The target is a peptidase C39-like domain-containing protein from Loigolactobacillus.

Target sequence: MAFQLQVAAKAQRPILPTGCEIADVAMLLEFRGKQQSLAKIANEIPYSDDPETGFWGNPFNDTGYTMYPPAWRRYFEKHLGSFTDLSKQPVSTFRQQLAKGKPIVVWVEMHGFPAHAILLTGYSTSTFIYNDPYTGKAERRMSSQHLWELMASQHYRAMTY

Starting binder sequence: QQDDIDELRDERRRAIAFLARLRRKRRERPGMDSPAIRAFARELFRQAVRRLKEIERRLAALR

The predicted pose of the binder on its target:
């Protein structure tokens, strides 16, 4: 079984070298018929030395780390109308959310970043389809098993609207 | 495989830079963080070291 949402990819570079989940959120906004520049999103979200409450570091340069799902709730409710924390949910739940028309931000260990974020846009029997804001490329694929392995060091963090 | 080697070298550079930022941050603000924030920073450091070692192993296997 295969399912795919058509979500235009956005690249985090050059504007936000370490703002991967910010670029994923920009993709979500555009998919929902809204437009927000990467810089506008980055300037609106909270900043903190605790990624549960705000973005750690500076996404406009190489010092940024990430902002975890709980810190995104207020932004999602304001701009996307709802927020669902999917952290530690099984991949079957990810498939259900995608089938409801909801792309999913997931935290992974990729590209030498301890925390990277990609946007799931679809699935097949044993694969997920995703946009990668680091490369700016859409329709990337990986096995469900590999995705789960990459999410482990990020405690299986995921979110959608 | 030269594209794979180039990508791993970029990953190594970023992992090294992240470790340097963690060390610098600790030097600038020793003891200012709560126990929970310190535990979080320690976990990040361990993960970054583990990832760097894995990247170096993969580079050695490809050269």
């Amino acid at each position: 079984m295969a399912f795919q949402l058509q979500v235009a990819a956005k690249a985090q570079r050059p504007i936000l070298p370490t703002g991967c989940e910010i670029a994923d959120v920009a993709m979500l906004l555009e998919f929902r018929g809204k437009q927000q520049s990467l810089a506008k999103i980055a300037n609106e979200i909270p900043y903190s030395d605790d990624p549960e409450t705000g973005f750690w570091g500076n996404p406009f340069n190489d010092t940024g780390y990430t902002m975890y799902p709980p810190a995104w709730r207020r932004y999602f409710e304001k701009h996307l109308g709802s927020f669902t924390d999917l952290s530690k949910q099984p991949v079957s739940t990810f498939r259900q959310q995608l089938a409801k028309g909801k792309p999913i931000v997931v935290w992974v260990e990729m590209h030498g970043f301890p925390a990277h974020a990609i946007l799931l846009t679809g699935y097949s029997t044993s694969t997920f389809i995703y946009n990668d804001p680091y490369t700016g490329k859409a329709e990337r694929r990986m096995s469900s098993q590999h995705l789960w392995e990459l999410m482990a060091s990020q405690h299986y963090r995921a979110m959608t609207y | 495989q030269q594209d794979d080697i180039d990508e791993l070298r970029d990953e190594r550079r970023r992992a090294i830079a992240f470790l340097a930022r963690l060390r610098r941050k600790r030097r600038e603000r020793p003891g200012m963080d709560s126990p929970a924030i310190r535990a979080f920073a320690r976990e990040l450091f361990r993960q970054a070291v583990r990832r760097l070692k894995e990247i170096e192993r993969r580079l050695a296997a490809l050269r």

Every structure and binding outcome described here is computed rather than measured.

The mutations L44F and Q47L would impair recognition of the target. True? Not true; predicted recognition improves greatly, and both are kept. The starting binder cannot be placed reliably on the target. Now F44, in the binder's second helix, nestles against target W56, Y65 and A115, while L47 meets target P114 and S153. A broader ring and a less polar neighbor probably suit this largely nonpolar patch, though we cannot divide the credit.

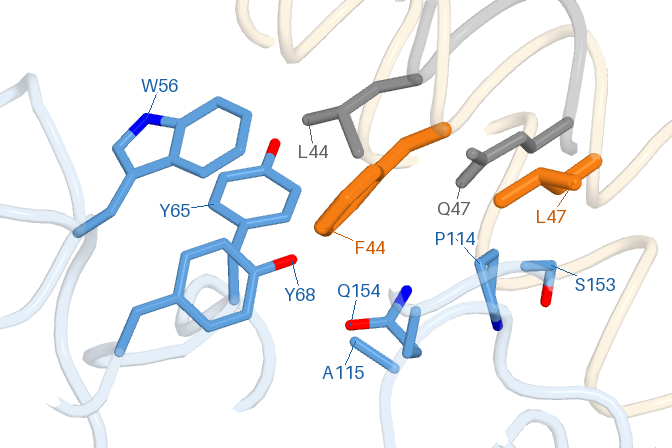
L44F and Q47L, with old side chains gray, new ones orange, and target residues including W56, Y65 and P114 blue. The close-ups each come from a single predicted structure, whose polar contacts are dashed; some don't hold up in repeat predictions, and the text doesn't count them.

Is a colleague right to think that adding Q1S and F40L weakens binding? No, predicted binding is stronger, and both carry forward. Binder position 1 makes no lasting contact either way. In the second helix, leucine 40 keeps phenylalanine's contacts with target P51 and W56 but gives up Y68. The smaller side chain may fit more comfortably, but its effect is not isolated.

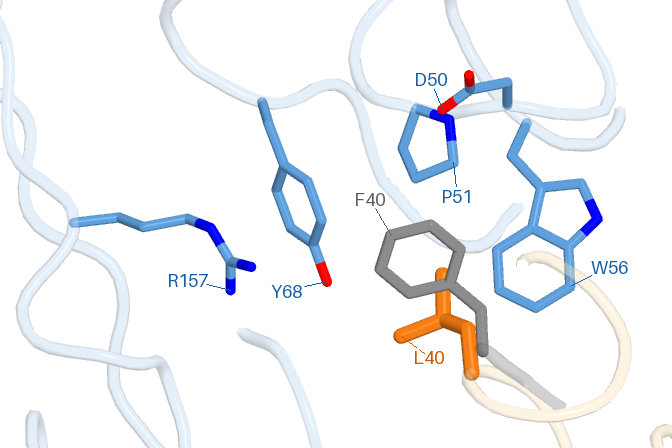
F40L beside target P51, W56 and Y68.

I'm curious: do R21F, L22K and L40M leave the target bound more firmly? No, far less firmly in the prediction, and they are dropped. Previously, binder R21 hydrogen-bonds to the backbone of target D62, binder L22 rests on target Y65, and binder L40 meets target P51 and W56. The variant has no dependable placement. Losing a hydrogen bond donor or putting charge into a nonpolar contact could be responsible, as could the methionine.

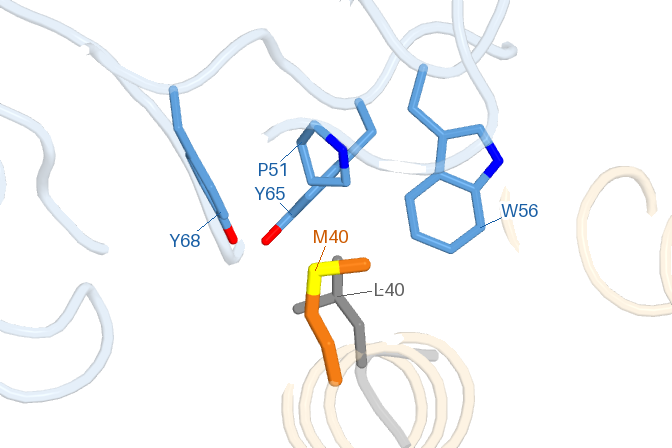
L40M with target P51, W56, Y65 and Y68.

Is P30G expected to raise affinity or reduce it? It is expected to raise it, and the glycine stays. Neither residue at this binder loop position holds on to the target, so contacts do not explain the gain. Perhaps a more flexible loop lets the helices settle better.

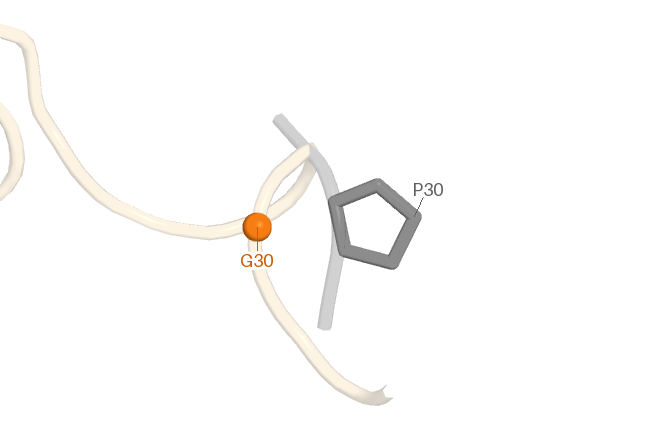
P30G, with no target residue close enough to draw.

K25Y, A36V and V49A would impair recognition. True? Not true; modelled recognition improves, making this the best design so far. In the binder's first helix, lysine 25 lies against target W56 and Y65, whereas tyrosine leaves Y65 and both touches and hydrogen-bonds to W56. In the second helix, V36 gains a contact with target D50. Binder position 49 stays off the target, although its neighbor A48 now reaches target P114. Any of these changes may contribute.

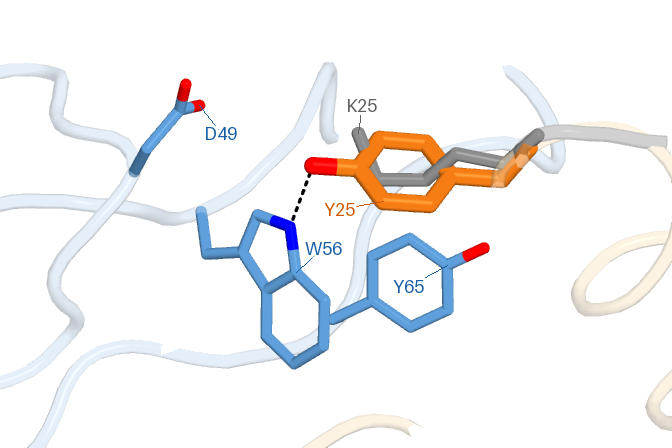
K25Y near target D49, W56 and Y65.

My colleague thinks the R29K, F44M variant binds more poorly than the best design so far. Do you agree? The prediction does, and the variant is set aside. Binder position 29 loses only a glancing touch on target D49. At binder position 44, methionine keeps target W56 and P114 but loses Y65 and A115, suggesting that a flexible chain covers this patch less well than a ring.

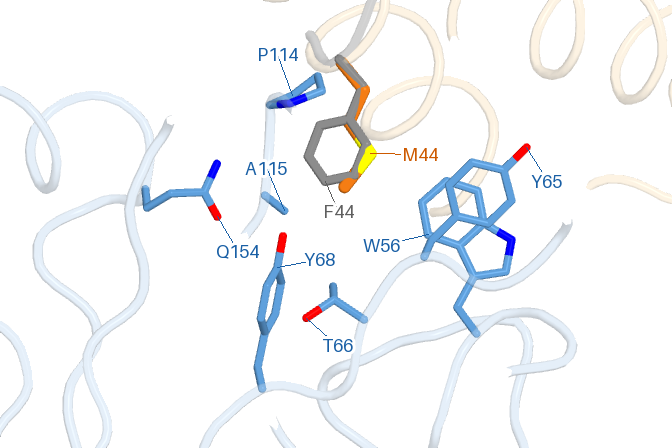
F44M among target W56, Y65, P114 and A115.

Does E56D, I wonder, tighten the hold on the target? No, the computed hold is about as firm, and E56 remains. This second-helix position has no persistent target contact with either acid, so shortening it plausibly matters little.

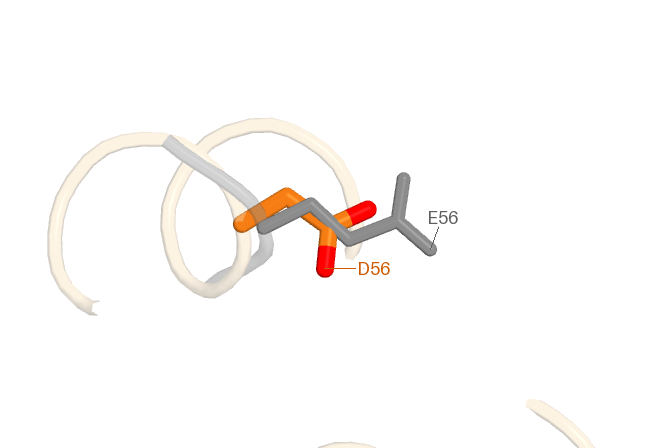
E56D, with no target residue within drawing range.

Should we expect Y25M to enhance affinity or reduce it? Neither; predicted affinity is about the same, and tyrosine stays. Methionine loses the hydrogen bond to target W56 but still leans on that ring and adds target Y65. Either the extra packing compensates or the hydrogen bond is worth little.

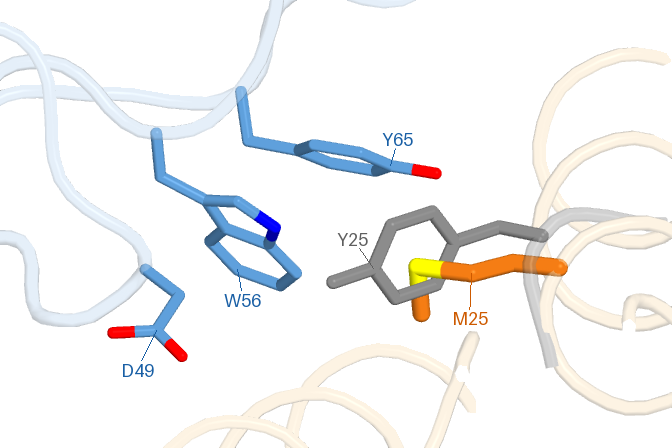
Y25M beside target D49, W56 and Y65.

A15P and L22F would harm recognition. True? True, predicted recognition suffers badly, and neither is kept. Binder A15 grazes target G112 and binder L22 sits against target Y65, but after the mutations no reliable complex emerges. Proline may disrupt the first helix, since it cannot donate a backbone hydrogen bond, and phenylalanine may crowd target Y65.

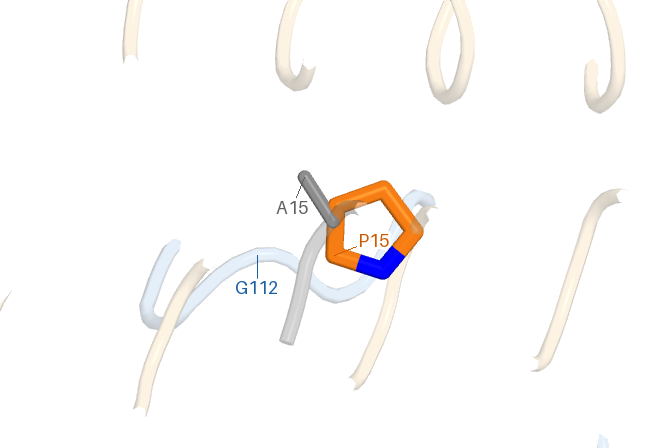
A15P next to target G112.

Is it true, as a colleague suspects, that A15I, A39P and A48S weaken binding? No, modelled binding is comparable, and the design stays as it is. Binder I15 makes fuller contact with target G112 than alanine does, while serine 48 only brushes target P114, against which alanine sits snugly. Binder position 39 remains off the target, and the second helix apparently tolerates proline there.

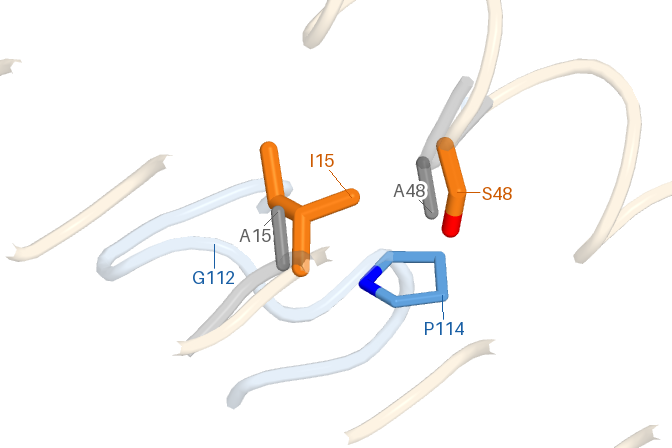
A15I and A48S with target G112 and P114.

Would you say R13A leaves the target more firmly bound? No, about as firmly by prediction, so R13 is retained. Neither side chain at this first-helix position steadily engages the target, which may be why the charge is dispensable.

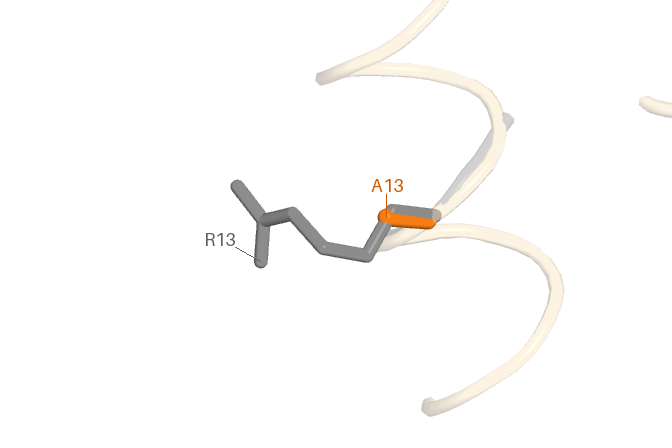
R13A, with no target residue near enough to show.

Are L22I, A48S and L59I expected to enhance affinity or reduce it? They are expected to reduce it, and are discarded. Binder position 22 still touches target Y65, position 48 loosens its contact with target P114, and position 59 stays clear of the interface. Isoleucine branches close to the backbone and suits helices less well than leucine, a possible cost that the contacts alone would not reveal.

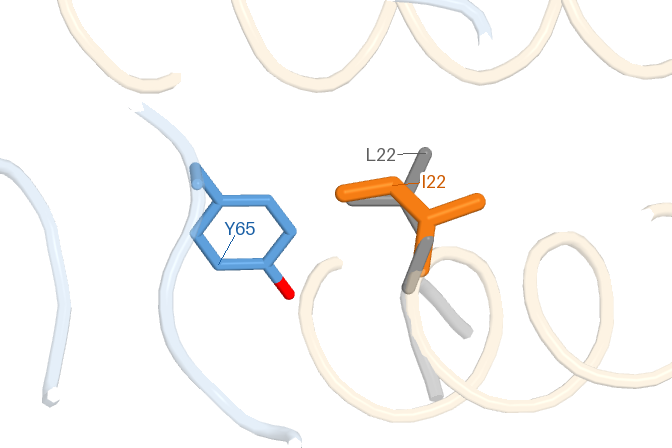
L22I against target Y65.

A48S alone, then, would impair recognition. True? Not true; computed recognition holds about steady, and alanine stays. Serine again barely reaches target P114, so that contact seems to matter little. Suspicion for the previous loss shifts toward L22I, L59I or the combination.

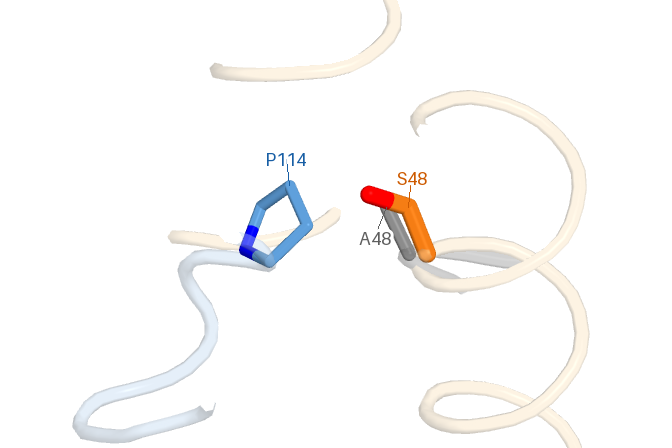
A48S beside target P114.

A colleague expects poorer binding from A15I with A48S. Is that so? No, predicted binding is comparable, and neither is adopted. Binder I15 presses closer to target G112, binder S48 eases off target P114, and binder R14 stops packing against target H111. These shifts may be minor, or may cancel.

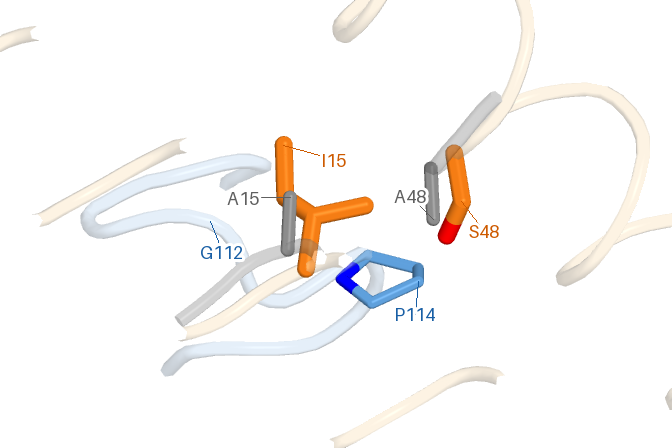
A15I and A48S near target G112 and P114.

What about D3M, A15I and L22I: is the target held more firmly? No, the predicted hold is much weaker, and all are rejected. Beforehand, binder D3 is off the target, while A15 skims target G112 and L22 meets target Y65. Afterward, the binder's placement is uncertain. Since A15I is tolerated in other company, L22I, D3M or the combined strain on the first helix seems the likelier cause.

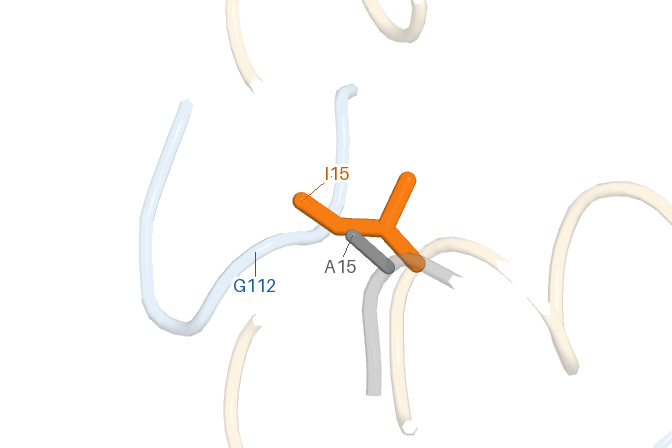
A15I beside target G112.

Is R14F expected to be affinity-enhancing or affinity-reducing? It is expected to be strongly reducing, so arginine stays. From the first helix, R14 hydrogen-bonds to the backbone of target H111 and lies along H111, F113 and Y134. Phenylalanine cannot make that bond and instead meets target T18, G112 and F113. Elsewhere, binder D10 gains a hydrogen bond to target Y134, binder L47 reaches target E109, and binder A48 leaves target P114. The site appears to favor arginine's long stem and polar tip over a plain ring.

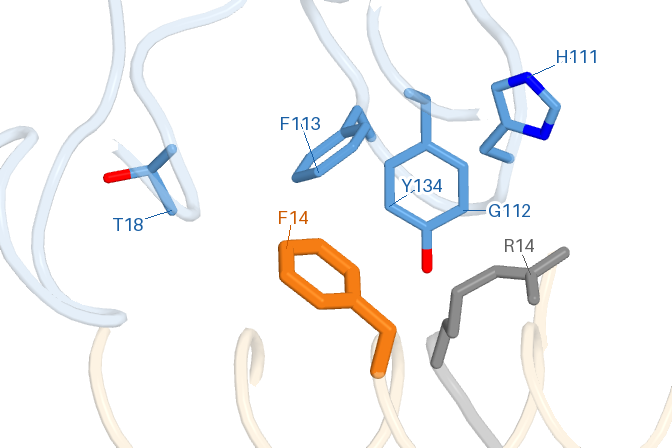
R14F among target T18, H111, G112, F113 and Y134.

F18L and R29M would impair recognition. True? True, and severely in the prediction, so both are left behind. Binder F18, in the first helix, spans target Y65 and P114, whereas leucine reaches only P114. Binder position 29 loses its faint touch on target D49. Binder R21 also shifts from target D62 to T63, binder R14 gains a hydrogen bond to target Y134, and binder A48 leaves target P114. Losing the bridging ring is the likeliest cause, though it is not tested alone.

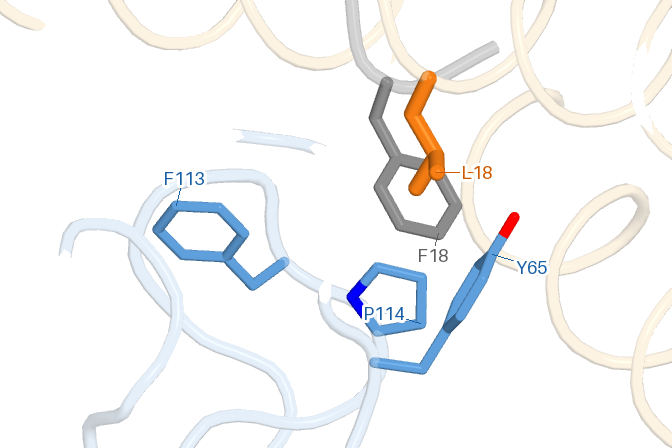
F18L with target Y65, F113 and P114.

Does the A15I, I55V variant bind more poorly, as my colleague believes? No, computed binding is similar, and the best design so far stands. Isoleucine 15 again fills out the contact with target G112, binder position 55 remains away from the target, and binder A48 loses target P114. Once more, added bulk at position 15 brings no evident benefit.

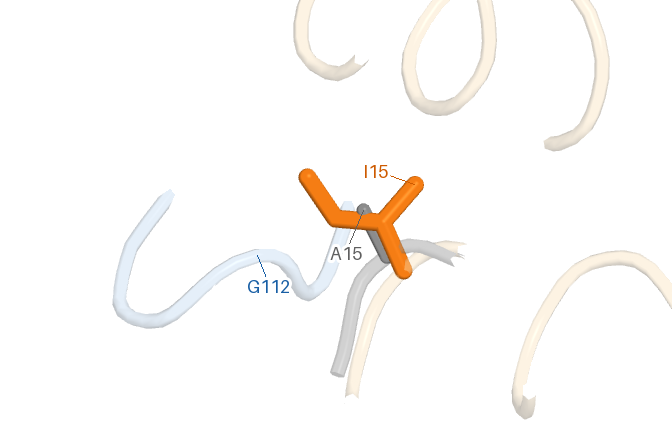
A15I next to target G112.

I'd welcome your guess: do D3M, L22I and R29M give a firmer grip? No, the modelled grip is weaker, and none is kept. Binder position 3 stays off the target, I22 still meets target Y65, and M29 no longer grazes target D49. Binder R21 gains a hydrogen bond to the backbone of target G64, while binder Y25 loses its bond to target W56, a loss tolerated in Y25M. Every variant containing L22I fares worse, which implicates it without isolating it.

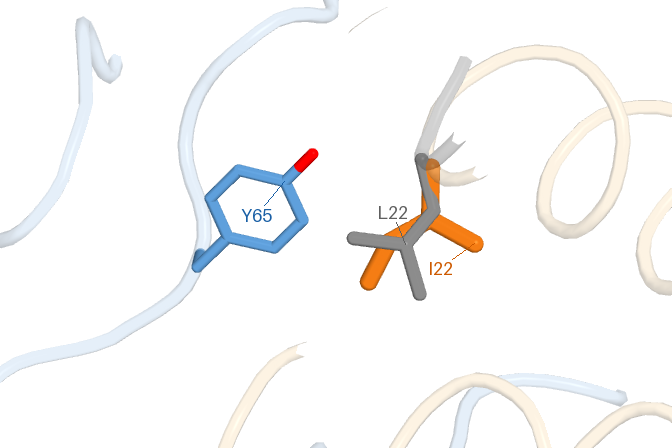
L22I beside target Y65.

The best design overall carries Q1S, K25Y, P30G, A36V, F40L, L44F, Q47L and V49A. Its interface is confidently modelled, and it is predicted to bind far better than the starting binder.

Final sequence: SQDDIDELRDERRRAIAFLARLRRYRRERGGMDSPVIRALAREFFRLAARRLKEIERRLAALR

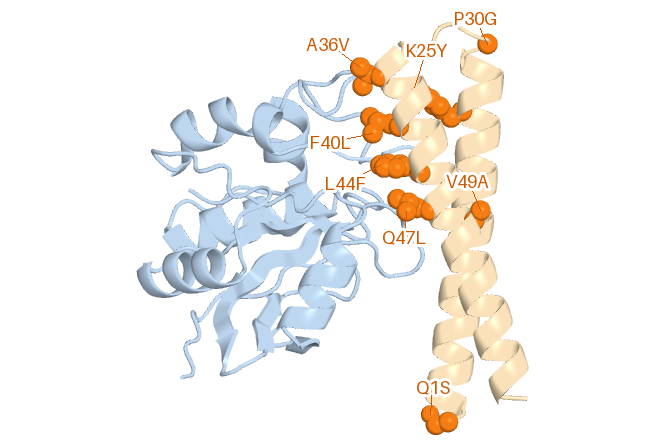
The final complex, with the target pale blue, the binder pale orange, and side chains that differ from the start as orange spheres.

So what does this target want? The predictions favor nonpolar cover over target W56, Y65 and P114. On the binder, that means aromatic rings at 18 and 44, each spanning target Y65 and P114, and leucines at 22, 40 and 47. Tyrosine or methionine serves at binder position 25, while V36 and I37 extend the contact toward target D50 and D49.

Around that core, the predictions favor long polar side chains. The clearest case is binder R14, which bonds to the backbone of target H111. Binder R21 bonds to the backbone of target D62. Binder E43 hydrogen-bonds to target H155 and binder R50 forms a salt bridge with target E109, though neither is tested by mutation. Away from the interface, glycine is preferred to proline at loop position 30.

The predictions disfavor trading binder R14 for phenylalanine. Less certainly, because these mutations come in groups, they disfavor removing the rings at 18 and 44, replacing R21 or L22, and putting proline at 15. They show little to gain from isoleucine at 15 or from the mutations tried at binder positions 13, 39, 48, 55 and 56.